# Shaping a minibinder for a Chitinophagaceae cytochrome c domain-containing protein

The starting design is an 81-residue minibinder that lays helices 3 and 4 against a mostly helical face of this Chitinophagaceae protein.

Target: MAVETVVPCSPNTIELDILATPSIGCNTHTGSIKVRADGNSIFKYRLNGNPYQSSGYFPQLSPGNYTLWAKDKAGCETSQLVSIGAGTPGPKFTAVKNLLMAKCSRCHSGTYPPAGKDWSIDCTVTSGKWLIYNRAVIIGDMPRGGPALSAAEKDIITDWIRDGGLIEN

Starting binder: QEFLSFEEFFDFLRQEFGDDFSEQLDEMENLFEEAGDDIDEDYLYELFDYFLEQAQDHFSADSMFKFNKKFSEFLESFRRN

Co-folded model of the target and the binder:
Amino acid sequence: MAVETVVPCSPNTIELDILATPSIGCNTHTGSIKVRADGNSIFKYRLNGNPYQSSGYFPQLSPGNYTLWAKDKAGCETSQLVSIGAGTPGPKFTAVKNLLMAKCSRCHSGTYPPAGKDWSIDCTVTSGKWLIYNRAVIIGDMPRGGPALSAAEKDIITDWIRDGGLIEN
Amino acid sequence: QEFLSFEEFFDFLRQEFGDDFSEQLDEMENLFEEAGDDIDEDYLYELFDYFLEQAQDHFSADSMFKFNKKFSEFLESFRRN
């Protein structure tokens, strides 16, 4: 009896060299993704659900999350999540973002966040900084249904806003 | 801590922001007046959000801290009624 070996397509064997350039500013589309797949094939690329293209260059991207796909000549695909930011995150913004993700993301992320405020999106955090300050620091009624933020946690938000309340702060 | 009427709150807003945002303030005032008896705390936060979307990137942090203080005084007055 002969043993037949079936070798399935392995998308993890395609290595991607990705350069993501942020869009400078939250209401801009100056970001880009450049990709080159490494392997003994000719590759095509796409973002999200768009058609495949031969070029690995995706210009004029707004801040956001993108699914980058690469497909070789045999039709084997791999994907990787690529984030385009609105700037380089600073340490105080990062601390605020981590706090919001730890304390507020159950209600303010996913498909139907309250008031459309998805704190996983950096530009939503910066545009919402004064709402966050009012509800979580001054009034103290957020997070809703749980303990109010501690004094140290409130200081994280206030310190960020005093530095400018920008992504780079 | 002062308690603020709606008129006092909007007088502050016009004094602090009115040169650049008079149309937005007029819209907010009209929306507040049209809502009448339907005004609740959630509605006040909708107006707060509307103002922030329009104004927060155009004014200094000091002005925005003043806004937050005055809004909180107004909200406190609203809650006591």
């Amino acid at each position: 009896m002969a043993v037949e070996t079936v070798v399935p397509c392995s998308p993890n064997t395609i290595e991607l060299d990705i350069l993501a350039t942020p869009s400078i500013g939250c209401n801009t589309h100056t970001g880009s993704i450049k990709v080159r797949a490494d392997g003994n094939s000719i590759f095509k690329y796409r973002l999200n659900g768009n058609p495949y293209q031969s070029s690995g260059y995706f210009p004029q991207l707004s801040p956001g999350n993108y699914t980058l796909w690469a497909k070789d000549k045999a039709g084997c695909e791999t994907s990787q999540l690529v984030s385009i930011g609105a700037g380089t995150p600073g340490p105080k913004f990062t601390a605020v973002k981590n706090l919001l993700m730890a304390k507020c993301s159950r209600c303010h992320s996913g498909t139907y966040p309250p008031a459309g405020k998805d704190w996983s999106i950096d530009c939503t955090v910066t545009s919402g900084k004064w709402l966050i300050y009012n509800r979580a620091v001054i009034i103290g009624d957020m997070p809703r249904g749980g303990p109010a933020l501690s004094a140290a946690e409130k200081d994280i938000i206030t310190d960020w806003i005093r530095d400018g309340g920008l992504i780079e702060n | 801590q002062e308690f603020l009427s709606f008129e006092e709150f909007f007088d502050f807003l016009r004094q602090e922001f009115g040169d650049d945002f008079s149309e937005q303030l007029d819209e907010m005032e009209n929306l507040f007046e049209e809502a009448g008896d339907d005004i609740d705390e959630d509605y006040l936060y909708e107006l707060f959000d509307y103002f922030l979307e329009q104004a927060q990137d155009h004014f200094s942090a000091d002005s925005m801290f003043k806004f937050n203080k005055k809004f909180s005084e107004f909200l406190e007055s609203f809650r006591r009624n």

Binder residues F48, L52, M64 and F65 gather around target W130. Binder Y45 and S72 hydrogen-bond to target N134, while binder E41 sits near the like-charged target D141. All structures here are computed, and each effect comes from comparing predicted interfaces, with nothing measured.

## Helix 3 near target R135

With Y45→L, the predicted interaction with the target benefits. The tyrosine touches target L131, N134 and R135, whereas leucine keeps only R135. The binder shifts: its D42 and D49 form salt bridges with target R144 and R135 respectively, and its E41 leaves target D141. That better charge pairing probably outweighs the lost hydrogen bonds to N134. This becomes the running best.

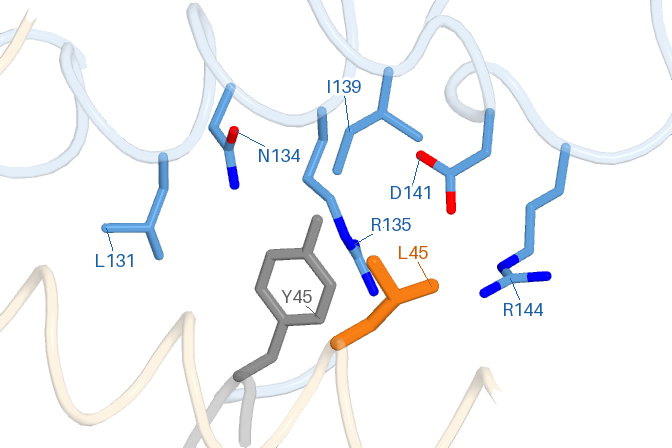
Y45→L near target L131, N134, R135 and R144, with the old side chain gray, the new one orange and target residues blue. Throughout, dashed lines are the polar contacts of just the one model drawn; the discussion ignores those that don't recur across predictions.

Modelling D49→N suggests far poorer binding. The aspartate rests against target L131 and pairs with R135; with asparagine, the binder finds no reliable placement. The two are similar in size, so the charge is probably what matters. D49 stays.

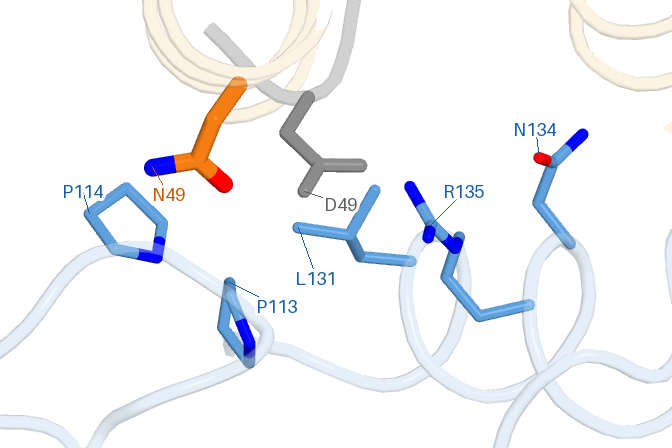
D49→N near target L131, N134 and R135.

## The surface around target W130

A quick look at M64→E: it seems to hurt predicted binding badly. Methionine lies against target W130, and the variant has no convincing docked arrangement. A carboxylate is likely costly to bury against that ring, so M64 stays.

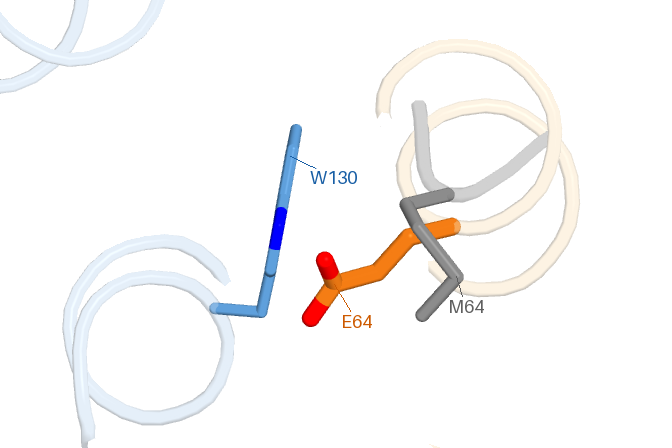
M64→E beside target W130, with the variant laid onto the earlier pose.

The A61→M variant is predicted to bind about as tightly as the running best. Alanine touches only target W130, and methionine also reaches I161, R162 and G164. The extra reach brings no evident gain, and alanine is kept.

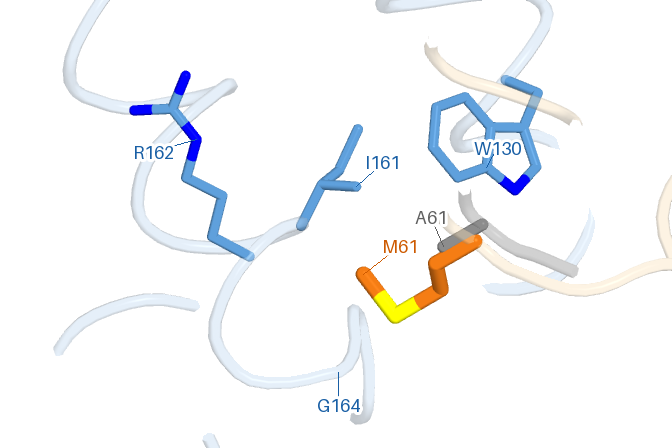
A61→M near target W130, I161, R162 and G164.

With D49→I and F65→N, predicted recognition of the target is far poorer, and the model cannot settle on a placement. The pair removes both the salt bridge to target R135 and a ring nestled among target W130, Y133 and I161. Either loss could matter, and neither replacement is kept.

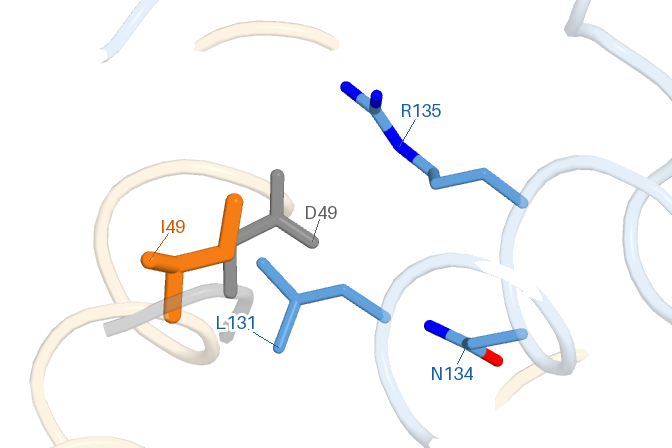
D49→I near target L131, N134 and R135, with the variant laid onto the earlier pose.

## Around target N134, I138 and I139

Replace F71→V and L75→H together, and predicted binding is enhanced. Both original residues contact target I139. Histidine keeps that contact, valine only grazes the area, and binder N68 trades its packing against target N134 for I138. Less bulk may let helix 4 settle better, though neither replacement can be credited alone. Both carry forward.

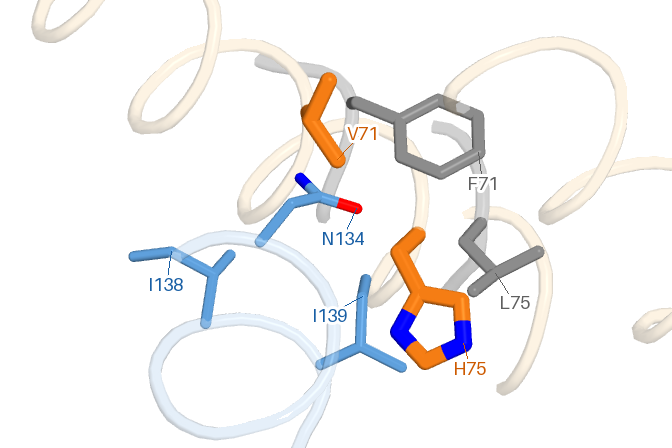
F71→V and L75→H near target N134, I138 and I139.

The modelled interaction suffers heavily with L45→H and E53→S. In the running best, L45 touches target R135, I139 and D141, while E53 pairs with target K117 and leans on L131. The variant cannot be placed reliably. Lost nonpolar contact, a lost salt bridge or both could explain this, and the pair is dropped.

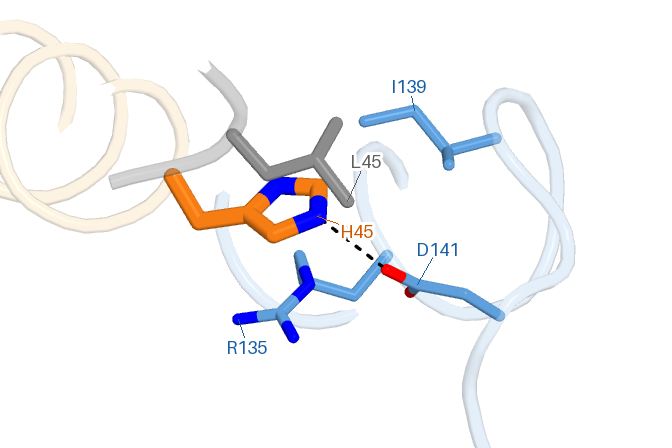
L45→H near target R135, I139 and D141.

Modelling N68→I suggests better binding. Asparagine touches target Y133 and I138 and hydrogen-bonds to N134. Isoleucine gives up that bond but contacts all of these plus W130, as binder L52 loses touch with W130. This largely nonpolar spot apparently values fit over the hydrogen bond. I68 joins the running best.

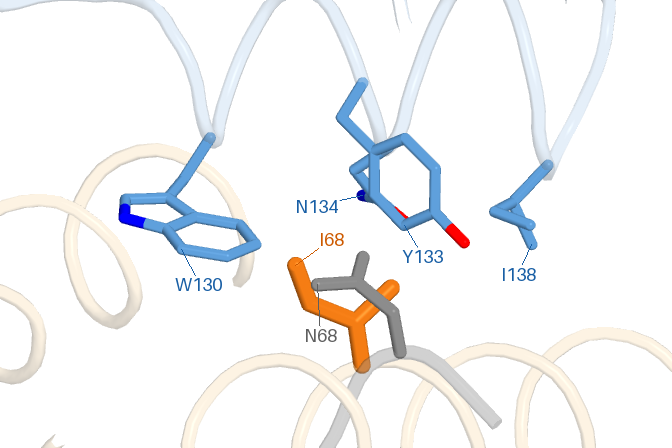
N68→I among target W130, Y133, N134 and I138.

## The flanks of the interface

L45→E with A61→H seems to hurt predicted binding severely. Glutamate swaps leucine's contact with target I139 for salt bridges to R135 and R144, but sits near the negative D141. Histidine keeps alanine's W130 contact and adds hydrogen bonds to target K129 and the I161 backbone. Repulsion or the cost of shedding water may outweigh these new bonds, though the replacements cannot be separated. Neither is kept.

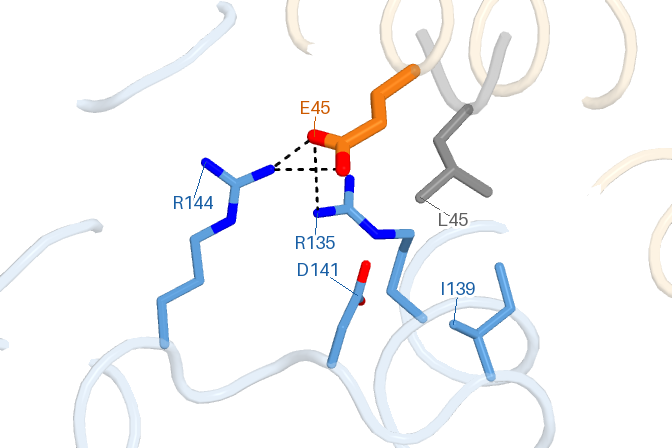
L45→E near target R135, I139, D141 and R144.

The Y50→I variant is expected to bind about as tightly as the running best. Neither side chain makes lasting contact with the target, which fits the result. Y50 stays.

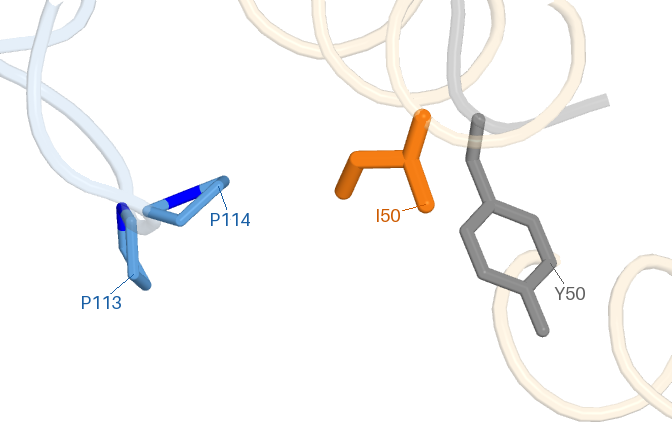
Y50→I with target P113 and P114.

## Along target W130 and L131

In the I68→M variant, predicted recognition is poorer than in the running best. Methionine meets the same target residues, W130, Y133, N134 and I138, while binder L52 regains W130 and A61 loses it. The contacts explain little, though the stiffer isoleucine may simply fit better. It stays.

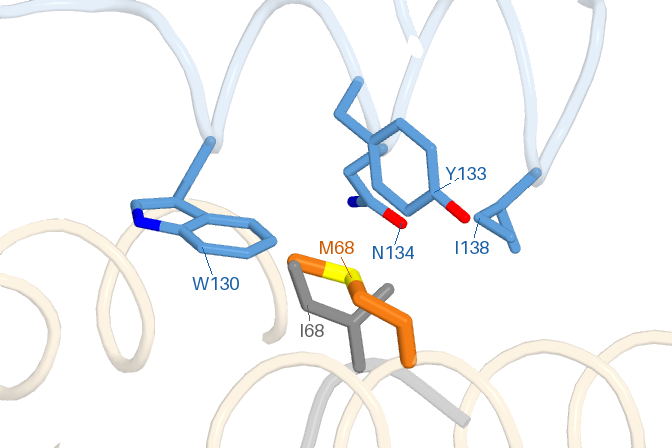
I68→M among target W130, Y133, N134 and I138.

Replace E53→D and I68→V, and predicted binding is diminished. Aspartate retains glutamate's contacts with target K117 and L131, but the shorter valine no longer reaches W130. That makes position 68 the likelier cause, without isolating it. Both are dropped.

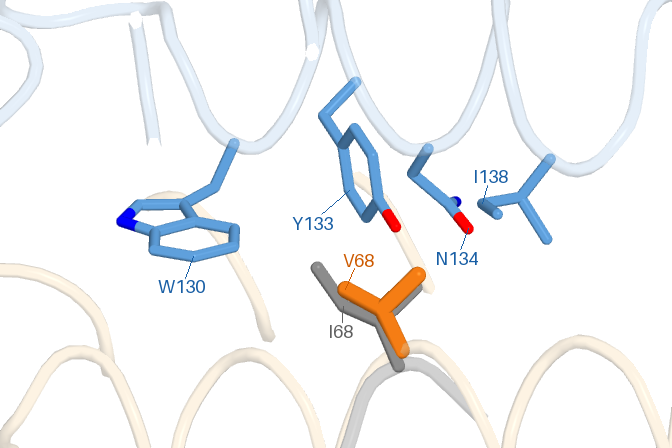
I68→V among target W130, Y133, N134 and I138.

The computed interaction suffers with E53→G and Q56→W. Glycine replaces the salt bridge to target K117 with a backbone hydrogen bond and loses L131. Tryptophan forfeits glutamine's hydrogen bond to the target S127 backbone and merely brushes W130. The salt bridge from binder D42 to target R144 also disappears. The cause may be shared, and the running best stands.

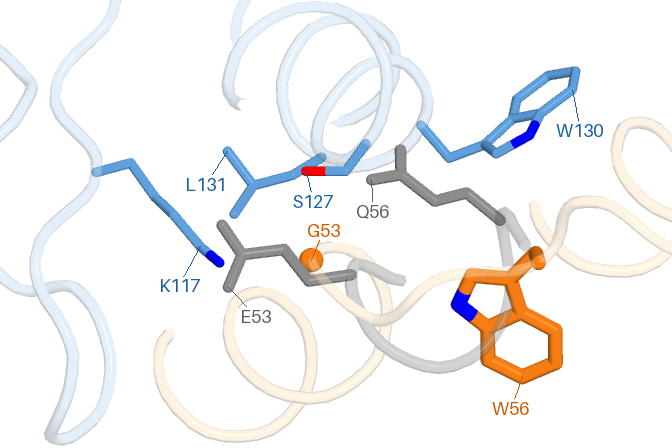
E53→G and Q56→W near target K117, S127, W130 and L131, with the old binder laid onto the new pose.

Modelling A61→M on the current running best suggests essentially unchanged binding. Methionine again extends beyond target W130 to I161, R162 and G164, so this edge seems to have room without rewarding the added bulk. Alanine stays.

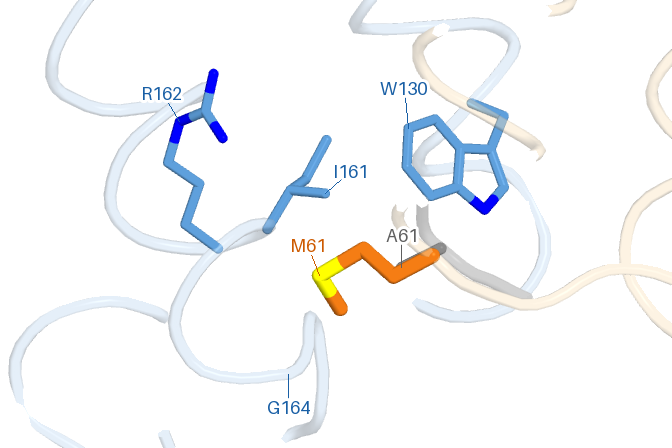
A61→M near target W130, I161, R162 and G164.

L52→I with V71→M seems to help predicted binding. Isoleucine keeps leucine's contacts with target L131 and N134 and adds W130. Valine only skims target N134, and methionine has no lasting contact. Position 52 is the more plausible source, but it is not tested alone, and L52 also reaches W130 in several poorer designs. Both carry forward.

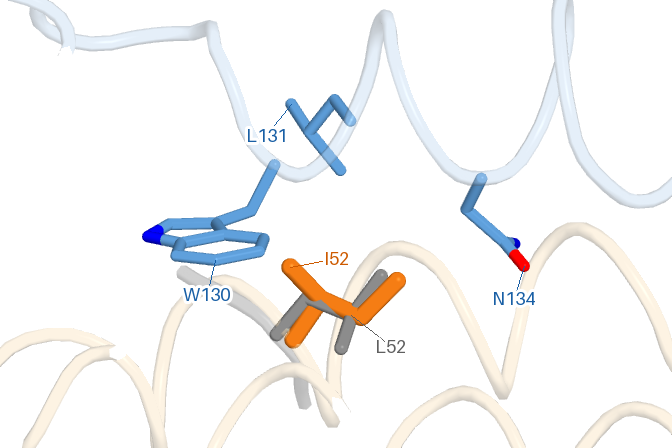
L52→I against target W130, L131 and N134.

## The whole interface

That design is the best overall, carrying Y45→L, L52→I, N68→I, F71→M and L75→H. It is predicted to bind far better than the start, with a confidently modelled interface.

Final binder: QEFLSFEEFFDFLRQEFGDDFSEQLDEMENLFEEAGDDIDEDYLLELFDYFIEQAQDHFSADSMFKFIKKMSEFHESFRRN

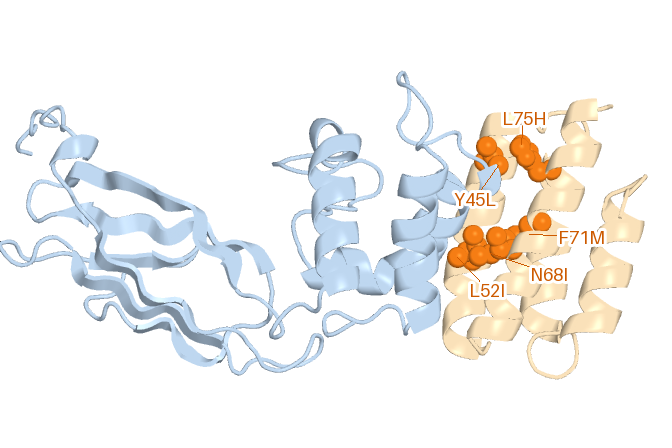
The final complex, with the target pale blue, the binder pale orange and side chains that differ from the start as orange spheres.

The predictions favor a nonpolar core around target W130, Y133 and I138, supplied by binder I52, M64, F65 and I68. At position 68, isoleucine does better than asparagine or methionine, and probably valine. At 45, leucine beside target I139 is preferred to tyrosine, and H75 shares that patch.

Around the core, the favored designs keep a negative charge at binder 49 for target R135. They also retain E53 for target K117 and Q56 for the target S127 backbone, though these are only changed in pairs. Binder positions 50 and 61 tolerate isoleucine and methionine respectively, without gain.

The modelling argues against neutralizing D49 or putting a negative charge at 64, and less directly against polar residues at 45 or 65. Extra contacts alone do not ensure better predicted binding.